# Mutating a minibinder against a MarR family regulator

The target was a MarR family transcriptional regulator from Leifsonia xyli subsp. xyli.

Target sequence: MAEKLSPEDVSAWRGFLRWSETVVAAVAADLASRSSMSVSDFEVAARLAEADGLPQGELASSLEWSASRLSHQLKRMEQRQLIMREATGHGRALTVTLTPVGRSEFVAAAHVHAESVRAHFLDRLEDADRAVIRRGAAAGSAEATPNAGPVEGV

Starting binder sequence: MDDDFLRGYNLIFQDRAFRAWKRQHERSKDRDNPEARRLLRLIEKALDRGDADAVREYMRQYRRLVFGR

In silico complex, binder last:
Amino acid sequence: MAEKLSPEDVSAWRGFLRWSETVVAAVAADLASRSSMSVSDFEVAARLAEADGLPQGELASSLEWSASRLSHQLKRMEQRQLIMREATGHGRALTVTLTPVGRSEFVAAAHVHAESVRAHFLDRLEDADRAVIRRGAAAGSAEATPNAGPVEGV
Amino acid sequence: MDDDFLRGYNLIFQDRAFRAWKRQHERSKDRDNPEARRLLRLIEKALDRGDADAVREYMRQYRRLVFGR
């Protein structure tokens, strides 16, 4: 039988879950209140800024969103002139590109995001704490699960 | 990658995109393609050392190999 988690083990695990959820929510709230971008806007724009435009299907895959969720989000962003969509010549494939306005708003939102991450997360850490987090992230990276659902936020 | 602020920040977005690609790769026709697997390892190592320029370059090579772009 697997060994039972101690009360200290349970406290640490619950603490990790609660704090991560609290930080993610706080960053999302700061983004919404101090920038022109929602979290969903920001996630889409971030992918487009890196790849200099993406087919809509590839964008959905990168976000791990359903096609319908992405289509709805892109419609809202297009109405605000943050992205453009162009047919690519094969079937119904569309290429999504971040407009200059979308890029400018993304950069501004990225500054807000960075300040929020610092205020709600990084400033609470000592160097040793950051090292623990980096080690944990590296170990998880080496053992990524193929069937795990996407993690949203941050 | 386009200015100094985003250069240090790109690693966050690159890491998230890479992990999605890694999961997608395990379900793709290119799963066992040794060049594609090599590129994924190179991306991961570049992320671990914080080299956003190398990540961008290897991701471009992976996209060209796997997606023809």

All structures and effects on binding described here are computed predictions, and none is an experimental measurement.

## 1. Y9A

Y9A, in the binder's first helix, was predicted to be damaging. The tyrosine had lain against target residues A110, H113 and A114, hydrogen bonding to H113 and to the backbone of A114. Alanine has neither a ring to cover that surface nor a hydroxyl, which probably explains the loss. The variant could not be placed on the target with confidence, and the starting design remained the running best.

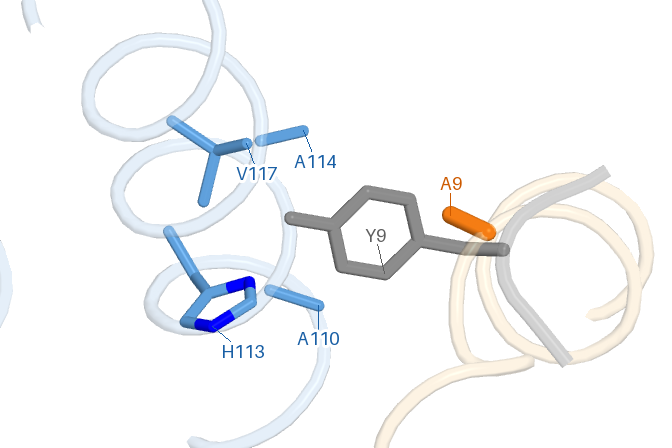
Y9A beside target residues A110, H113, A114 and V117, with the old side chain in gray, the new one in orange and the target's residues in blue. These views use one predicted model apiece and draw its polar contacts as dashes; the text counts only contacts that most of the models share.

## 2. R63I

The calculation strongly disfavored R63I, in the binder's third helix. The arginine had rested on target L54 and formed a salt bridge with target E58. Isoleucine removed the charge and put a short, β-branched side chain in place of a long, flexible one. Either change could have mattered, and no reliable pose emerged to tell them apart. R63 was kept.

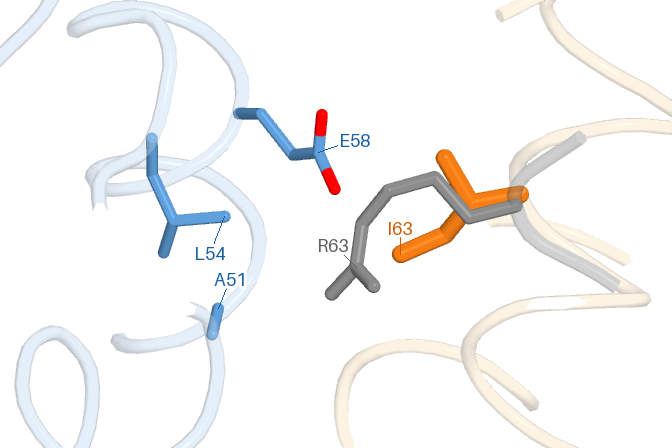
R63I near target A51, L54 and E58, with the variant superimposed on the earlier design's pose.

## 3. R63M

At the same position, R63M was predicted to be tolerated, leaving the design about level with the running best. Methionine packed against target E58, without the salt bridge or the contact with L54. The binder shifted, its Q24 gaining a hydrogen bond to target S61 while its F13 left target F106.

Since methionine and isoleucine are both uncharged, lost charge alone could not account for the previous result. A long, unbranched side chain able to lie along E58 seemed to be the more important feature. With no gain, the mutation was not carried forward.

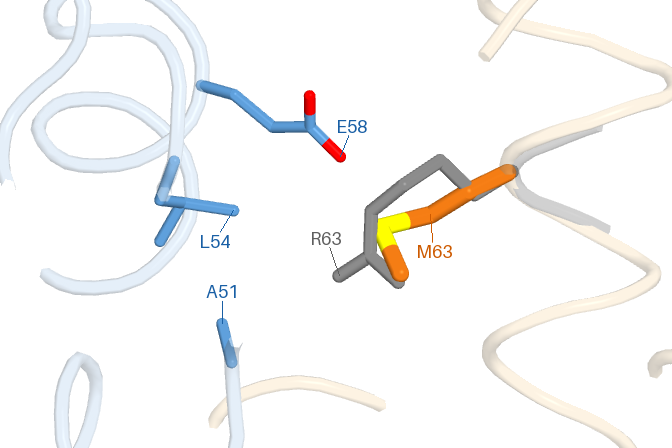
R63M with target residues A51, L54 and E58.

## 4. F13Y and A17T

Made together in the first helix, F13Y and A17T were favored by the calculation. Binder F13 had packed against target F42, A46 and F106, and the tyrosine retained only F42 and A46. One turn along, A17 had only grazed target S62, whereas the larger threonine sat against it. The pose shifted, and binder Q24 again found a hydrogen bond to target S61.

Closer packing around S61 and S62 was a plausible source of the gain, but neither mutation was tested alone, so the credit could not be divided. This variant became the running best.

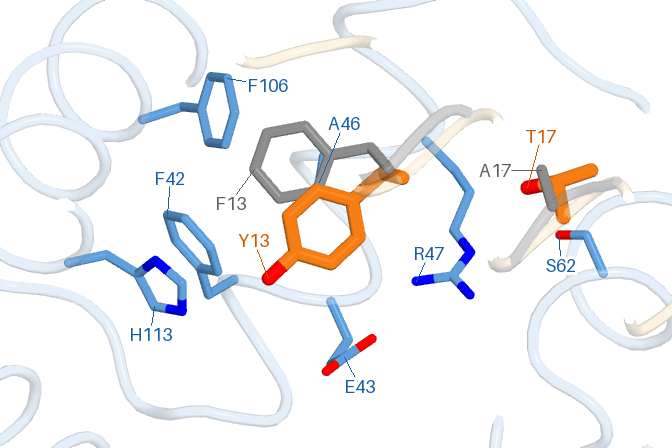
F13Y and A17T among target residues F42, E43, A46, R47, S62, F106 and H113.

## 5. F5N

F5N, near the start of the first helix, was disfavored. The phenylalanine had covered target A110, H111 and A114. In a shifted pose, asparagine packed against H111 and hydrogen bonded to it, but reached neither alanine. Exposed alanine methyl groups suit a broad nonpolar partner, and the new hydrogen bond apparently did not repay the lost coverage. F5 stayed.

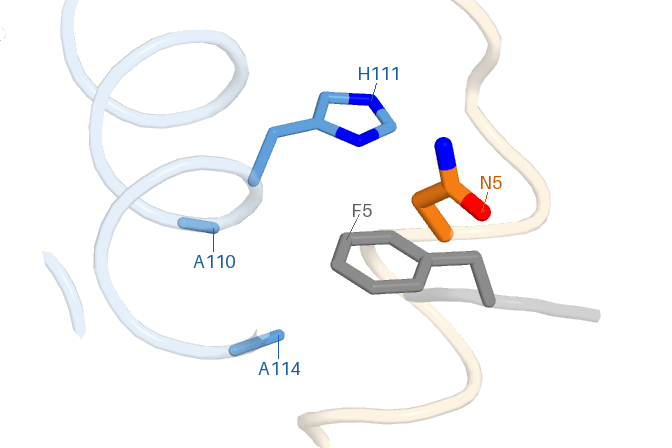
F5N next to target A110, H111 and A114.

## 6. R49E

The charge reversal R49E, in the binder's second helix, was predicted to be neutral. Neither arginine nor glutamate made a lasting contact with the target, so the charge here presumably had little bearing on the interface. The running best was unchanged.

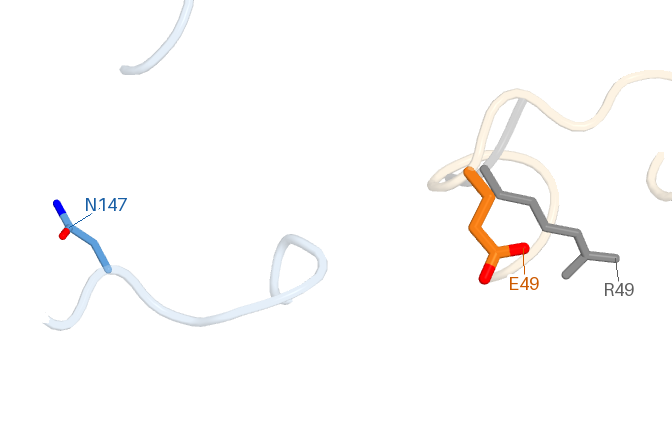
R49E shown with target N147.

## 7. A20P

A20P was predicted to be tolerated, with no real gain or loss. Binder A20 had packed against target S62 and E64, and after a shift in pose the proline kept only E64. Proline lacks the backbone NH that a helix uses for hydrogen bonding, so a penalty within the first helix would have been unsurprising. The contacts did not explain its absence. Alanine was retained.

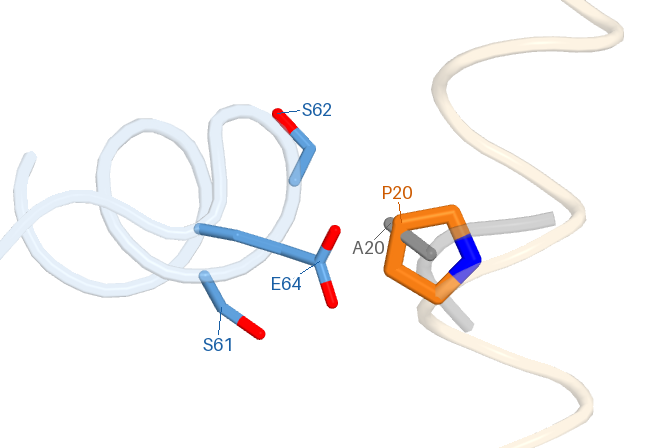
A20P beside target S61, S62 and E64.

## 8. G8A

The calculation was essentially indifferent to G8A. Position 8 of the binder had no persistent target contact with either residue, although the neighboring Y9 picked up packing against target F106. Alanine generally stabilizes a helix relative to glycine, but neither that tendency nor the added contact produced an advantage, and the mutation was left behind.

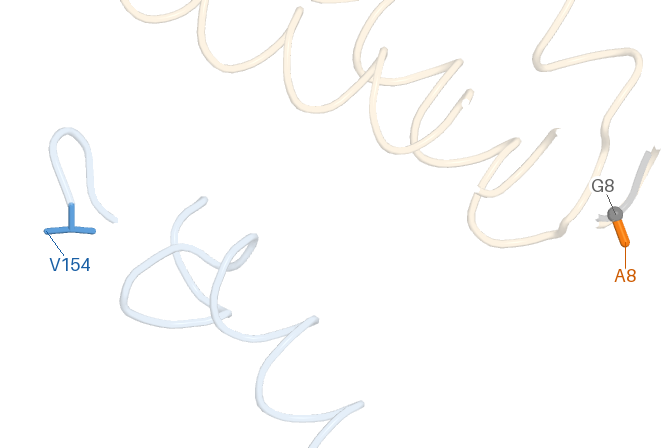
G8A shown with target V154.

## 9. F5Y and R63K

Combining F5Y with R63K was predicted to be severely damaging. In the running best, binder F5 covered target A110, H111 and A114, while binder R63 lay along target E58 and formed a salt bridge with it. The variant had no dependable pose.

Both mutations looked conservative, yet tyrosine adds a hydroxyl that needs room and a partner, and lysine replaces a flat guanidinium with a compact ammonium group. The earlier tolerance of methionine at 63 cast some suspicion on the tyrosine, but the pair could not be separated. Neither was kept.

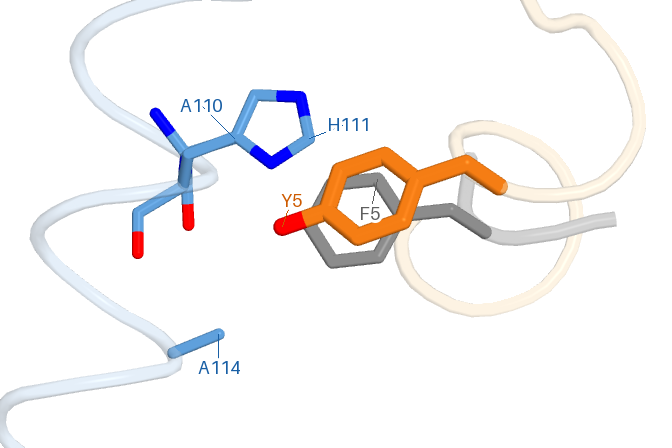
F5Y with target residues A110, H111 and A114.

## 10. W21Y

W21Y, in the first helix, was predicted to be advantageous. Despite its bulk, the tryptophan had only brushed target E58 and S62, whereas tyrosine packed against S62. The binder moved, and R56 in its third helix came to rest on target E50. The smaller ring may have let the helices settle more closely on the target. W21Y joined the running best.

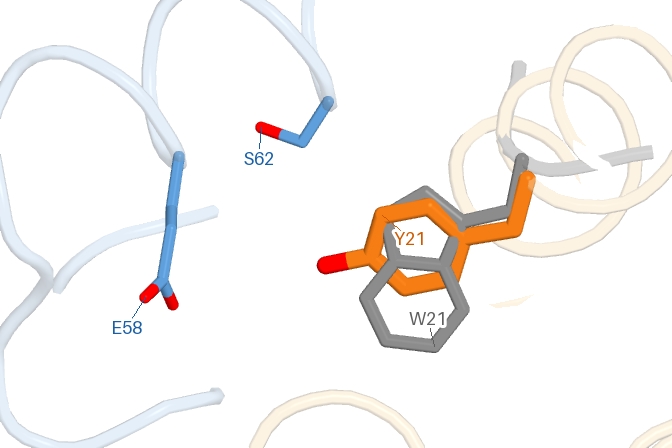
W21Y near target E58 and S62.

## 11. F67H

The calculation disfavored F67H, at the end of the third helix. The phenylalanine had packed against target E58 and S61. Histidine held on to E58 alone, and binder R56 lost its packing on target E50. Even polar residues offer carbon surface for a ring to lie on, and the smaller, more polar imidazole probably covered it less well. F67 was preserved.

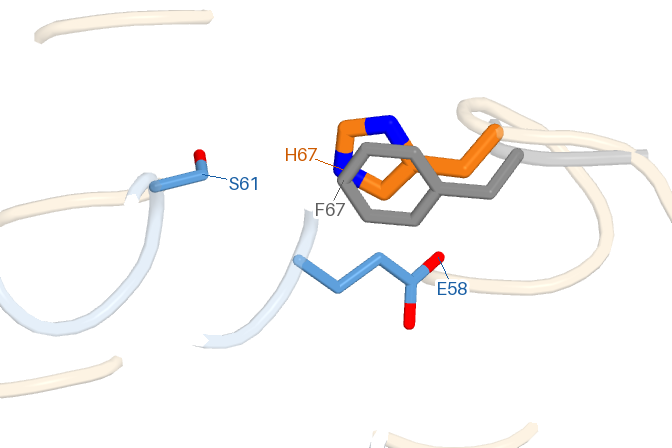
F67H beside target E58 and S61.

## 12. R16T and R23I

R16T and R23I, both in the first helix, were together strongly disfavored. Binder R16 had formed a salt bridge with target E43, though it also lay near the like charge of target R47. Binder R23 had paired with target E64 and packed against P146. T16 hydrogen bonded to R47, while I23 made only glancing contact with target A144.

Elsewhere, binder Y9 and T17 gained hydrogen bonds to the target's A114 backbone and S62, respectively, but binder Y21 came off S62 and R56 came off E50. The lost salt bridges probably outweighed the new hydrogen bonds and the relief of repulsion, although the share of each arginine was unknown. Both arginines stayed.

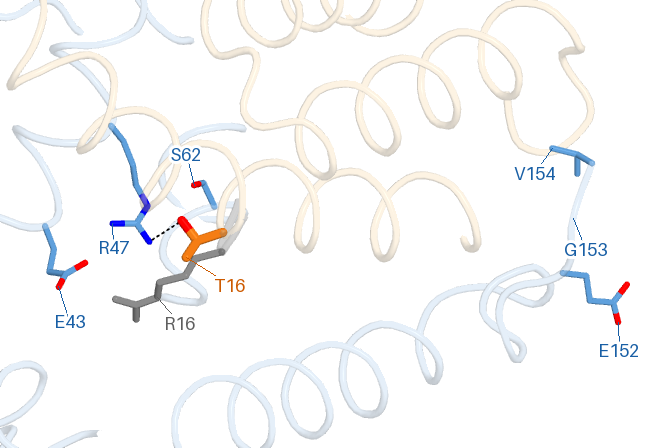
R16T with target residues E43, R47, S62, E152, G153 and V154.

## 13. Y9S and Y21I

A large penalty was predicted for Y9S with Y21I. Binder Y9 had packed against target F42, A110, H113 and A114 and hydrogen bonded to H113, but serine scarcely reached the two alanines. I21 made no sustained contact where the tyrosine had met target S62. Binder Q24 also lost its hydrogen bond to target S61, and binder R56 its packing on target E50.

The result agreed with Y9A and suggested that a hydroxyl was little use at position 9 without the ring to carry it to the target. How much Y21I added was unresolved, and the variant was dropped.

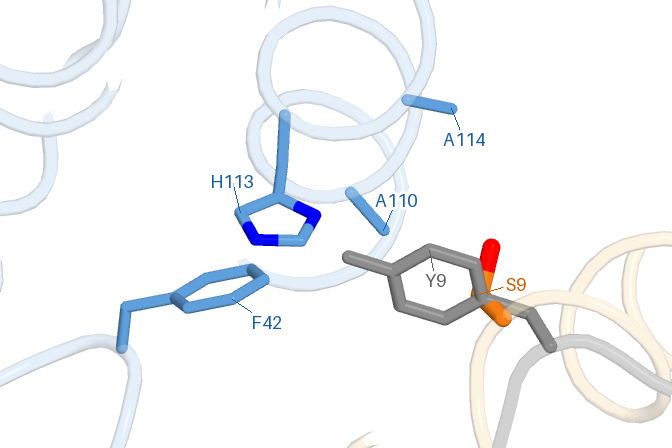
Y9S beside target F42, A110, H113 and A114.

## 14. R56K

R56K, in the third helix, was favored by the calculation. The arginine had packed against target E50 and hydrogen bonded to its backbone. Lysine instead formed a salt bridge with D52, in the adjoining target loop, and binder Q24 gained packing against target S61. The charge was the same, so the benefit probably came from placing it next to a carboxylate. This variant took over as the running best.

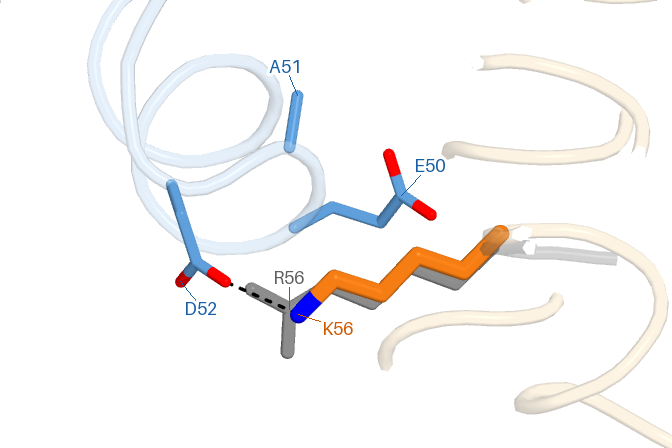
R56K near target E50, A51 and D52.

## 15. T17S and Y21S

The paired mutations T17S and Y21S were predicted to be damaging. Both original binder residues had packed against target S62. S17 hydrogen bonded to it instead, while S21 had no stable contact. The pose shifted, and binder Y9 gained a hydrogen bond to the backbone of target A114. As with F5N, trading packing for hydrogen bonds appeared to be a poor exchange, though neither serine could be blamed alone. Neither went forward.

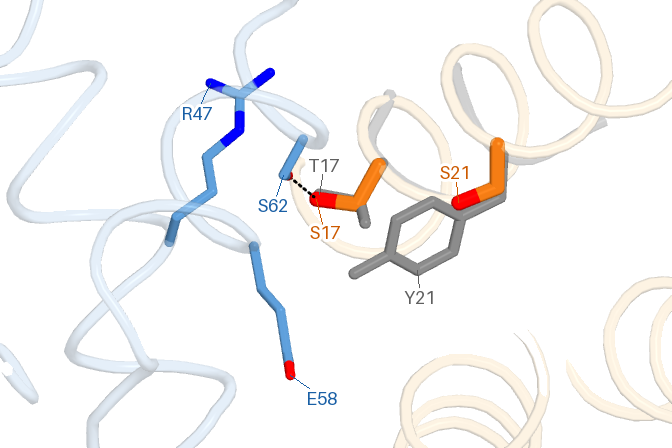
T17S and Y21S with target R47, E58 and S62.

## 16. Y13T

The calculation favored Y13T. The binder's tyrosine had packed against target F42 and A46, whereas threonine packed against A46 and R47. Binder T17 lost its contact with target S62. These changes did not clearly explain the gain, although a compact side chain may have fitted more easily against this target helix. Position 13 evidently did not need a ring, and Y13T entered the running best.

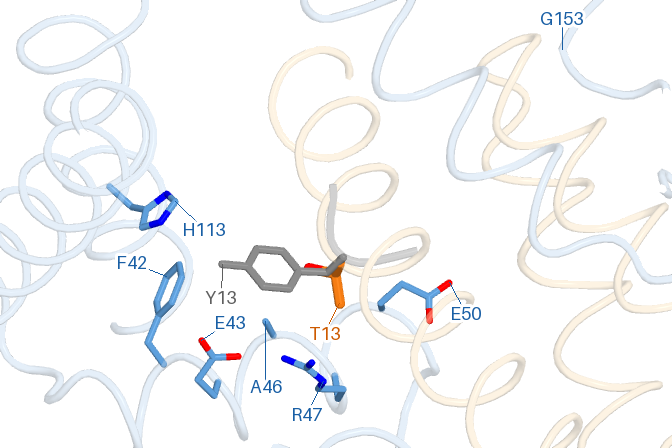
Y13T among target residues F42, E43, A46, R47, E50, H113 and G153.

## 17. F5D

F5D was disfavored by the calculation. Where the binder's phenylalanine had covered target A110, H111 and A114, aspartate made only marginal contact with H111. Like asparagine, it left the alanines uncovered, and it also brought a charge to a largely nonpolar patch, which probably did not help. F5 was retained.

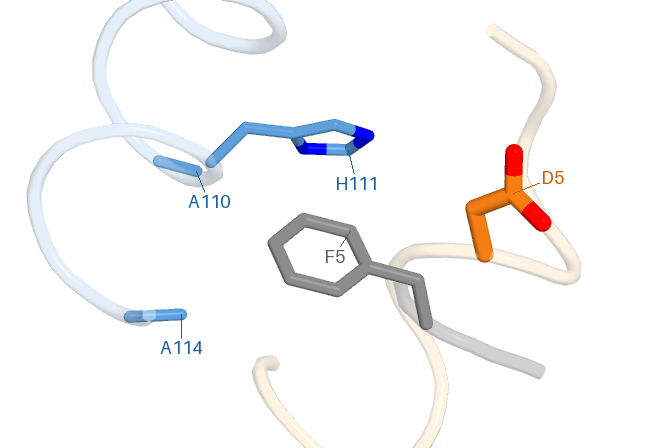
F5D next to target A110, H111 and A114.

## The final design

The best design overall was variant 16, which differed from the start by F13T, A17T, W21Y and R56K. The calculation favored it over the starting design by a wide margin, and its interface was predicted with confidence.

Final binder sequence: MDDDFLRGYNLITQDRTFRAYKRQHERSKDRDNPEARRLLRLIEKALDRGDADAVKEYMRQYRRLVFGR

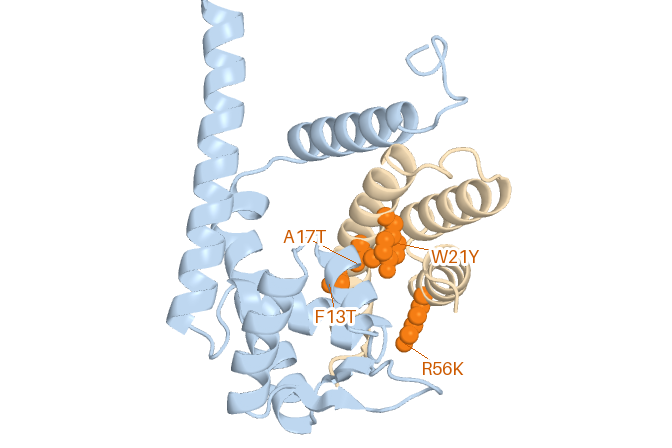
The final complex, with the target in pale blue, the binder in pale orange and the side chains that differ from the start as orange spheres.

## What the target wanted from a binder

The predictions favored aromatic coverage of the target helix running from F106 to A114. Binder F5 lay on A110, H111 and A114, while Y9 packed against F42, F106, A110 and H113 and hydrogen bonded to H113. Small or small polar replacements fared poorly at these positions. Binder position 13, facing target A46 and R47, did better with threonine than with tyrosine.

Around target E58, S61 and S62, the calculation preferred tyrosine to tryptophan at binder position 21 and phenylalanine to histidine at 67. Position 63 accepted the long side chains of arginine and methionine, but not branched isoleucine.

The favored design also met the target's acidic residues with positive charge, pairing binder R16 with E43, R23 with E64, K56 with D52, and R63 and R69 with E58. Binder L6 on target V107, N10 and Q14 on E50, K22 on the S141 backbone and Q24 on S61 contributed to the modelled interface but were never mutated.

The predictions argued against removing R16 and R23 together, combining F5Y with R63K, and giving up the rings at 5, 9 or 21 for small polar groups. The mutations tried at positions 8, 20 and 49 offered no predicted gain.